# Tuning a minibinder against an archaeal ArsR-type protein

The target was an HTH arsR-type domain-containing protein from a Thermoproteota archaeon: MNVDLLTEIMRGRGQKYRILLLAAEREVSREDVASSFGITVQAAGKELKELREMFLLEERARPNRKVYGLTELGKTVVESVRSAEQRISSEMRDKAMKIAERRLNELEARIRLAHERAEKMRKLGRDCSAVIREIERMKRERDILLRRMGKMGLRR

The starting binder was a 93-residue miniprotein: MSKKEEKDKDFEEVFQIAKKELEKLFKLSKKKKIPKEVVALAIAAMQLTLPENADVIELLLPPDSDDEEVEEIIEEYAKELEKLYKKYEKKKK

Computed backbone of the complex, before any changes:
């Protein structure tokens, strides 16, 4: 599965918010929205009209074309949602990293105990090859977890 | 004990953060009479955050997970957020 594919499936649900984000950076026309989102100019015009009817966008006077900018309510919405989105993203990363650290500690403890078990079996003359194979499997699992933790780019 | 149940708890714990923020926005919408369309936009923004946090989802996966399992997990939690939105959505504005 590709995360980009899931994003494409859900594309239409976030379109109004993405239009507001675009308008937060610069005034937008129907053509800007159509180009940015790969939709018709007519569909873009409909979305802009609906956002104006919600009092989130307002028409701005510009020579030779109709453009839209954020109202004060629109700015408040964008700021509020951005703050929540940033908090969700930051807190989810922090929580997932703490879970991963707990799992790493538990896995390393299991590896140490398995080593002790194998050593005891060896001293008693018992075959510990199954325990050694378990240790190798757990070490591979540990390496995967460490790689994933490193991939997150880590601390805030 | 079940490894699947433990990992499902971990995913739920992480997604509780998103659920809490969405509930705050719904409660604020009721108290301050913020338009329902604004709340719907906040829900959509939170759904967009899930794909952006693919590294978070990957970190929580079992080591032997494949792409199909990742897609199922993402879809399941996107559906849970959608259910929460529908719970607070009013058909008439």

The site was largely helical. The binder's first helix lay along the target's Arg87 to Arg103, its second ran from the target's Tyr17 and Met54 toward Ala96 and Met152, and the following loop met the target's Arg148.

Every structure and effect here came from computation, and none was confirmed by experiment. Each variant edited the running best, the top-ranked binder up to that point.

## The end of the second helix

The first variant combined Glu52→Lys, Leu59→Gln and Leu61→Tyr. Glu52 had sat near the target's Glu85, Leu59 among its Ala96, Ala100, Met149 and Met152, and Leu61's backbone had hydrogen-bonded to its Arg148. Predicted binding was likely worse than the running best's, so the starting design stayed. No reliable pose emerged, but a polar glutamine plausibly suited Leu59's greasy pocket poorly.

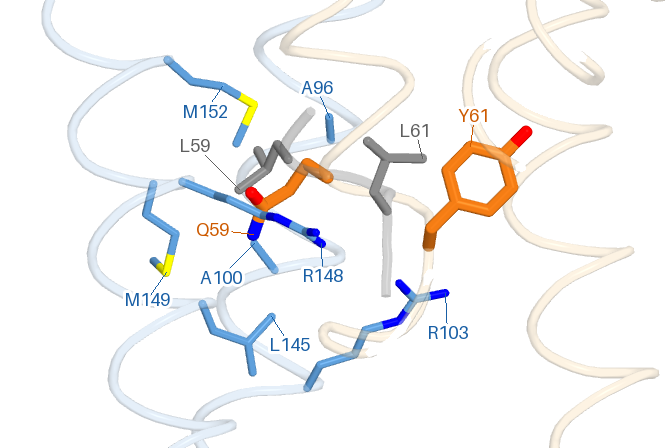
Leu59→Gln and Leu61→Tyr near the target's Ala96, Arg148 and Met152, with old side chains gray, new ones orange and target residues blue. Only one of the repeated predictions is pictured each time, with dashes for its possible hydrogen bonds; the text counts only contacts that most of the models share.

Next came Asp55→Trp, Leu60→Glu and Glu68→Leu. Asp55 had grazed the target's Lys151 and Met152, Leu60 had rested on its Ala96 and Ile99, and Glu68 had no regular partner. Binding dropped, per the model, and the edits were discarded. The binder's placement became uncertain, perhaps because a charge had replaced Leu60's hydrophobic contact.

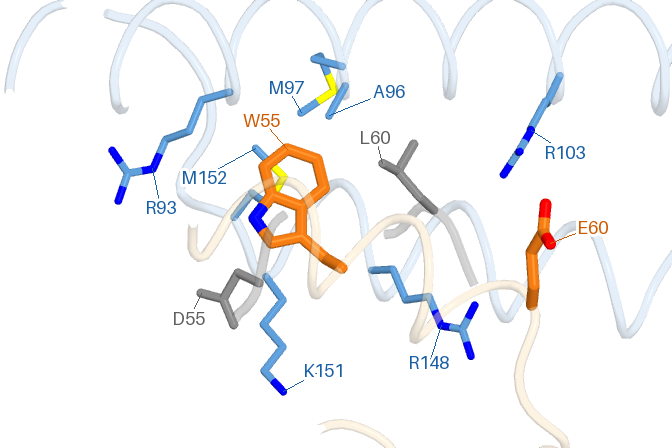
Asp55→Trp and Leu60→Glu, overlaid on the earlier pose, near the target's Ala96, Arg103 and Lys151.

Ala42→Met, Val56→Glu and Glu58→Gly followed. Ala42 had only brushed the target's Val81, Val56 had touched its Arg93 and Met152, and Glu58 had paired with its Lys151. This binder was predicted to outbind the running best and replaced it. Met42 reached the target's Val77 and Val81, while Glu56 lay along its Met92 and Ala96 and formed a salt bridge with its Arg93. Gly58 lost the charge pair but kept a backbone hydrogen bond to the target's Arg148. The longer side chains at 42 and 56 may have filled spare room.

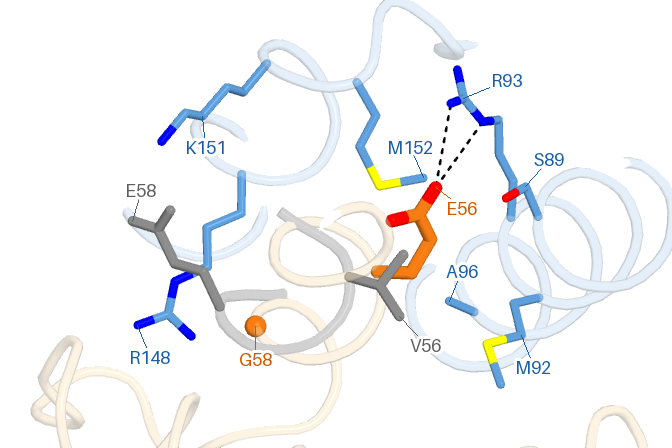
Val56→Glu and Glu58→Gly beside the target's Met92, Arg93, Arg148 and Lys151.

## Along the two main helices

One variant carried Leu25→Tyr, Leu41→Gln and Glu52→Leu. Leu25 had touched the target's Ser80, Leu41 its Arg13, Lys16, Tyr17 and Met54, and Glu52 nothing consistently. The model ranked it far below the running best, and it was dropped. Without a dependable pose, one could only suspect that glutamine weakened Leu41's nonpolar packing or that tyrosine crowded position 25.

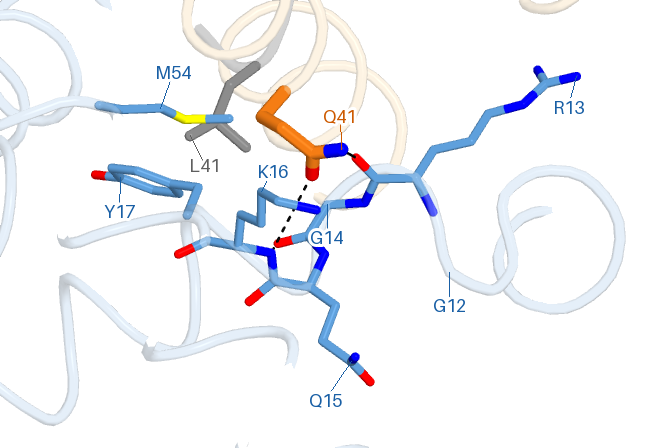
Leu41→Gln among the target's Arg13, Lys16, Tyr17 and Met54.

Another combined Asp10→Asn, Ala18→Lys and Leu60→Tyr. Asp10 had formed salt bridges with the target's Arg102 and Arg103, Ala18 had skimmed its Ile88 and Met92, and Leu60 had met its Ile99. From what the model said, the set greatly diminished binding, so it was left behind. The complex was unresolved, but neutral asparagine could not form salt bridges, and lysine brought bulk and charge to a hydrophobic spot.

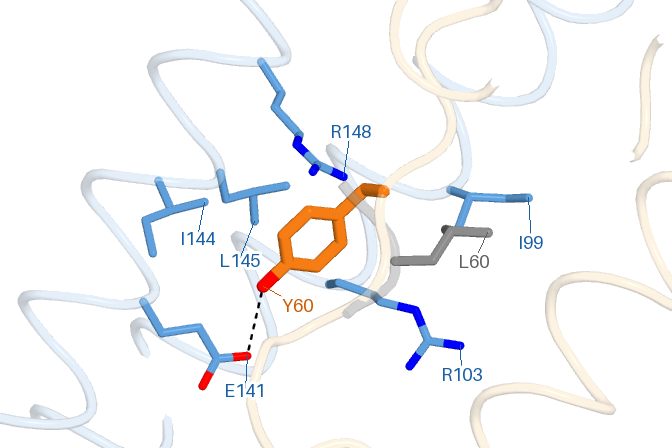
Leu60→Tyr near the target's Ile99, Arg103 and Arg148.

Then came Glu37→Asn, Ile43→Val and Thr49→Phe. Glu37 had leaned on the target's Met54, Thr49 on its Glu85, and Ile43 had no lasting contact. The trio was computed to be favorable for binding and became the running best. Asn37 kept its partner and Val43 still had none, while Phe49 touched the target's Val81 as well as Glu85. The ring's broader nonpolar surface was a plausible, though untested, cause.

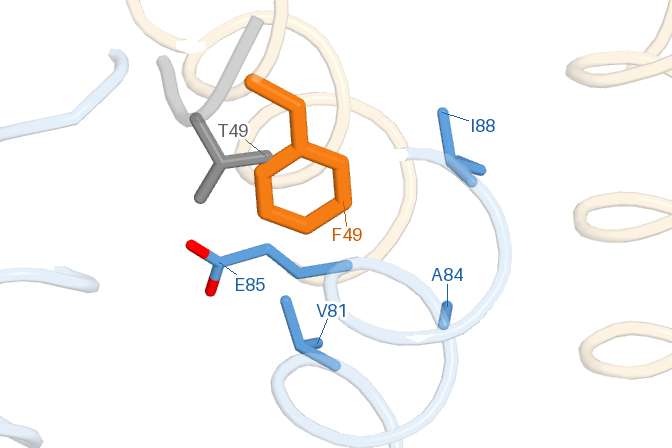
Thr49→Phe beside the target's Val81, Glu85 and Ile88.

The next edits were Lys3→Glu, Asn37→Asp and Leu48→Lys. Lys3 had stood clear of the interface, Asn37 had touched the target's Met54, and Leu48 its Gly14. Predicted binding was likely better than the running best's, and all three were kept. The edited residues found no new partners, although the binder's Leu61 and Pro62 gained backbone hydrogen bonds to the target's Arg148. The contacts offered no clear explanation.

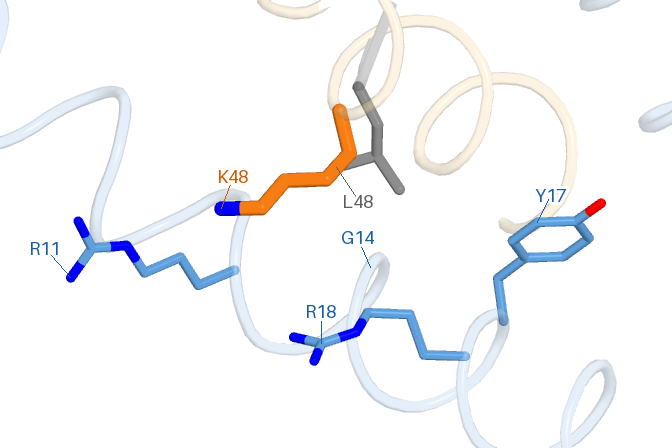
Leu48→Lys near the target's Gly14, Tyr17 and Arg18.

## Around the target's Met92

Val14→Gln, Leu25→Ala and Glu56→Ala were tried together. Val14 had met the target's Met92 and Leu25 its Ser80. Glu56 had lain against the target's Met92, Arg93, Ala96 and Met152, by now pairing with its Arg155. Modelled binding fell steeply, and the running best stood. The model could not place the variant with confidence; two shortened side chains and a newly polar one probably eroded the packing.

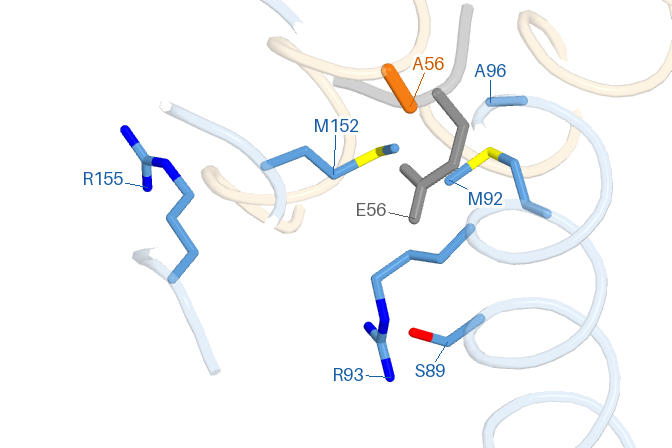
Glu56→Ala among the target's Met92, Arg93, Met152 and Arg155.

Lys32→Tyr, Glu56→Asp and Glu71→Lys came next. Lys32 had touched the target's Thr76, Glu56 had the same partners as before, and Glu71 had no steady ones. In the prediction, this binder badly underperformed the running best and was set aside. No trustworthy pose resulted. Aspartate kept the charge but was a carbon shorter, possibly drawing that charge into a space that valine and glutamate had lined with nonpolar atoms.

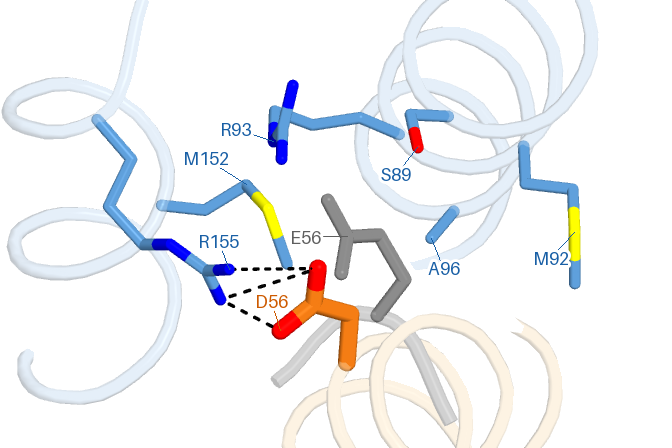
Glu56→Asp beside the target's Met92, Ala96, Met152 and Arg155.

## The target's Tyr17, Ile88 and N-terminal helix

Another variant made Ala45→Asp, Leu61→Thr and Glu75→Pro. Ala45 had rested on the target's Tyr17, Leu61's backbone had bonded to its Arg148, and Glu75 had been free of regular contacts. Its predicted rank was far below the running best, so it went no further. Asp45 still touched the target's Tyr17 but sat near its like-charged Glu85, and Thr61 only grazed its Arg148. Repulsion, the lost hydrogen bond and a proline within the binder's third helix could all have contributed.

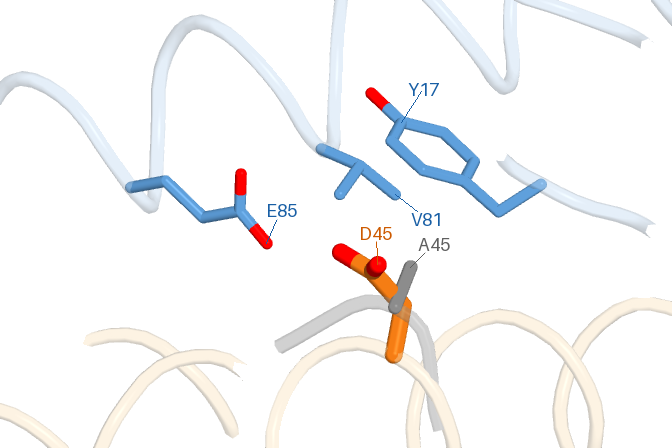
Ala45→Asp near the target's Tyr17, Val81 and Glu85.

Ala18→Gly, Lys48→Arg and Glu82→Phe followed. Ala18 had lightly touched the target's Ile88 and Met92, Lys48 had met its Gly14, and Glu82 had no stable partner. The model suggested diminished binding, and the edits were not kept. Phe82 reached the target's Leu6 and Ile9 and Arg48 stayed on its Gly14, but Gly18 brushed only its Ile88, and Leu61's backbone bond disappeared. Glycine may have loosened the first helix, outweighing the added contact.

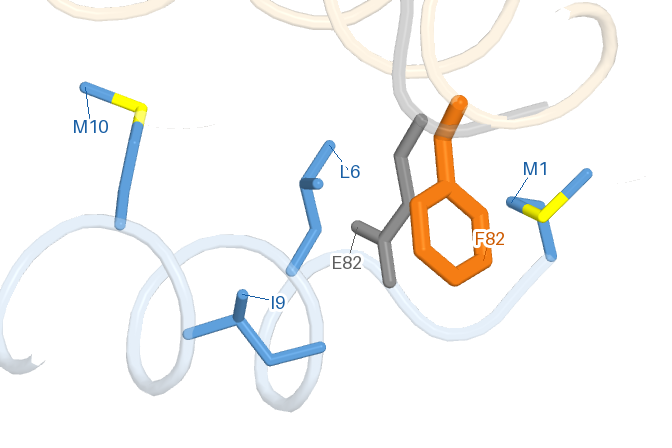
Glu82→Phe beside the target's Leu6, Ile9 and Met10.

Next were Ala18→Thr, Leu25→Ile and Phe49→Tyr. Ala18 had skimmed the target's Ile88 and Met92, Leu25 had touched its Ser80, and Phe49 its Glu85 and Ile88. The combination was predicted to be strongly unfavorable for binding and was discarded. Its pose was uncertain. Threonine and isoleucine branch close to the backbone, which can strain helix packing, and tyrosine's hydroxyl may have lacked a partner.

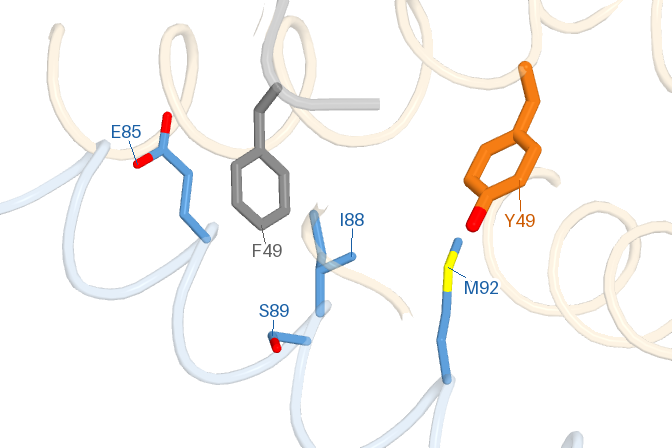
Phe49→Tyr, overlaid on the earlier pose, near the target's Glu85, Ile88 and Met92.

## Both ends of the second helix

Glu56→Asp returned, now with Lys7→Asp and Glu71→Leu. Glu56 had spanned the target's Met92 to Arg155, Lys7 had just reached its Arg103, and Glu71 had no steady contact. Predicted binding was likely far worse than the running best's, which stayed in place. Again no reliable pose emerged. Two large losses sharing Asp56 strengthened the case against it, though both also changed the binder's Glu71.

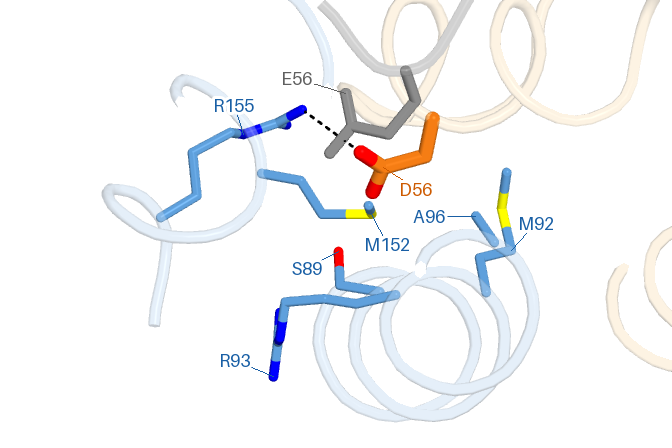
Glu56→Asp near the target's Arg93, Ala96, Met152 and Arg155.

Then came Asp37→Asn, Leu61→Glu and Glu75→Tyr. Asp37 had touched the target's Met54, Leu61 had bonded through its backbone to the target's Arg148, and Glu75 had no regular partner. Binding dropped sharply, per the model, and the variant was abandoned with its placement unresolved. Asn37 had appeared in an earlier running best, so suspicion fell more on the other two edits. Leucine at 61 may have helped shape the loop.

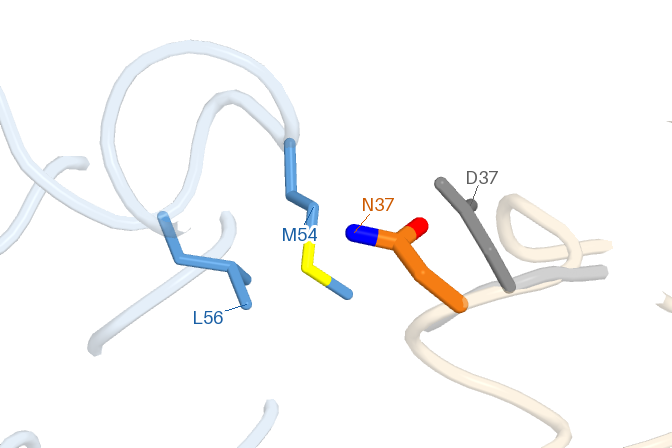
Asp37→Asn, overlaid on the earlier pose, beside the target's Met54 and Leu56.

Val38→Pro, Asp55→Ile and Leu59→Asn were combined next. Val38 had met the target's Leu56, Asp55 had paired with its Lys151 and Arg155, and Leu59 had nestled among its alanines and methionines. The binder was expected to fall far short of the running best and was dropped. No pose was dependable, but isoleucine could not sustain salt bridges, and asparagine, like glutamine earlier, probably mismatched the hydrophobic pocket.

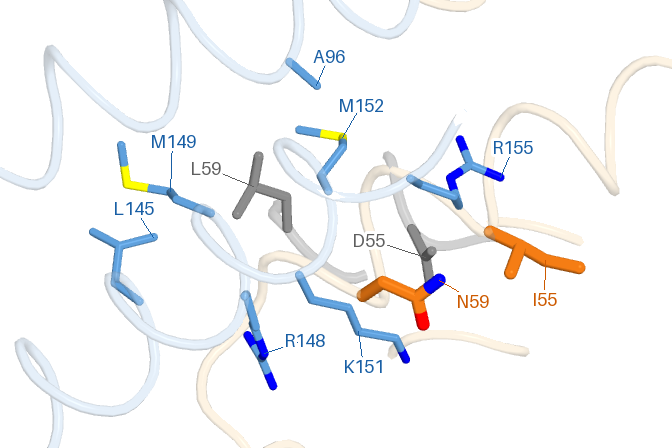
Leu59→Asn and Asp55→Ile, overlaid on the earlier pose, near the target's Ala96, Met149, Lys151 and Arg155.

Another variant introduced Val38→Phe, Leu41→Phe and Leu60→Phe. Val38 had touched the target's Leu56, Leu41 its Lys16, Tyr17 and Met54, and Leu60 its Ile99. It ranked far below the running best in the model and was not adopted. The complex could not be confidently built. All three positions stayed hydrophobic, so the rings' size and shape were the likelier problem.

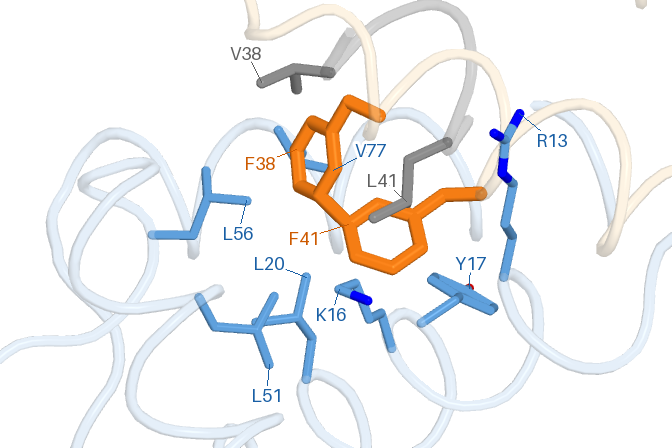
Leu41→Phe and Val38→Phe among the target's Lys16, Tyr17, Leu20 and Leu56.

Ile17→Val, Asp37→Pro and Met46→Leu followed. Ile17 had lain on the target's Ile88, Glu91, Met92 and Lys95, Asp37 on its Met54, and Met46 had grazed its Ile88. From what the model said, the set likely enhanced binding, and it became the running best. Val17 kept the same partners, Pro37 met the target's Leu5, and Leu46 lightly touched its Val81, Ala84, Glu85 and Ile88. Proline often suits a helix's first turn and may have steadied this one, though no edit was tested alone.

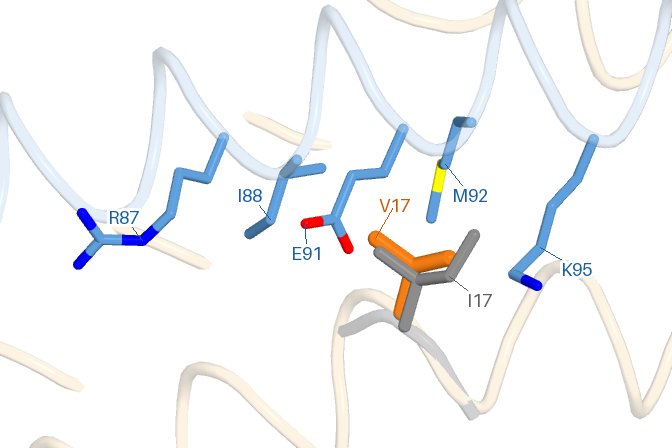
Ile17→Val beside the target's Ile88, Glu91, Met92 and Lys95.

## The whole interface

That variant was the best overall, with a confidently modelled interface and predicted binding far better than the start's. It carried Lys3→Glu, Ile17→Val, Glu37→Pro, Ala42→Met, Ile43→Val, Met46→Leu, Leu48→Lys, Thr49→Phe, Val56→Glu and Glu58→Gly.

Its sequence was: MSEKEEKDKDFEEVFQVAKKELEKLFKLSKKKKIPKPVVALMVAALQKFLPENADEIGLLLPPDSDDEEVEEIIEEYAKELEKLYKKYEKKKK

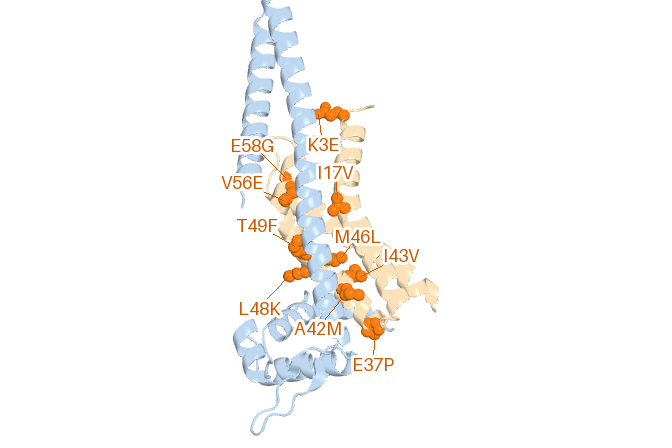
The final complex, with the target pale blue, the binder pale orange and side chains that differ from the start as orange spheres.

Because edits always came in groups, single-position preferences remained inferences. The predictions favored leucines at binder positions 59 and 60 against the target's Ala96, Ile99, Met149 and Met152, and at 41 against its Tyr17 and Met54. They also favored a nonpolar face along the target's Val77 to Met92, built from the binder's Val14, Val17, Met42 and Phe49, with Ala18 and Leu25 left as they were.

Around that core, the favored binder offered acids to the target's basic residues: Asp10 to Arg102 and Arg103, and Asp55 to Lys151 and Arg155. Its Glu56 seemed to matter for reach, since it kept its packing in the final model without a salt bridge. The backbone of its Gly58 and the following loop held the target's Arg148.

The predictions argued against polar residues at binder positions 41 and 59, aromatic rings at 38, 41 and 60, alanine or aspartate at 56, replacing Leu61, and an acid at 45 beside the target's Glu85.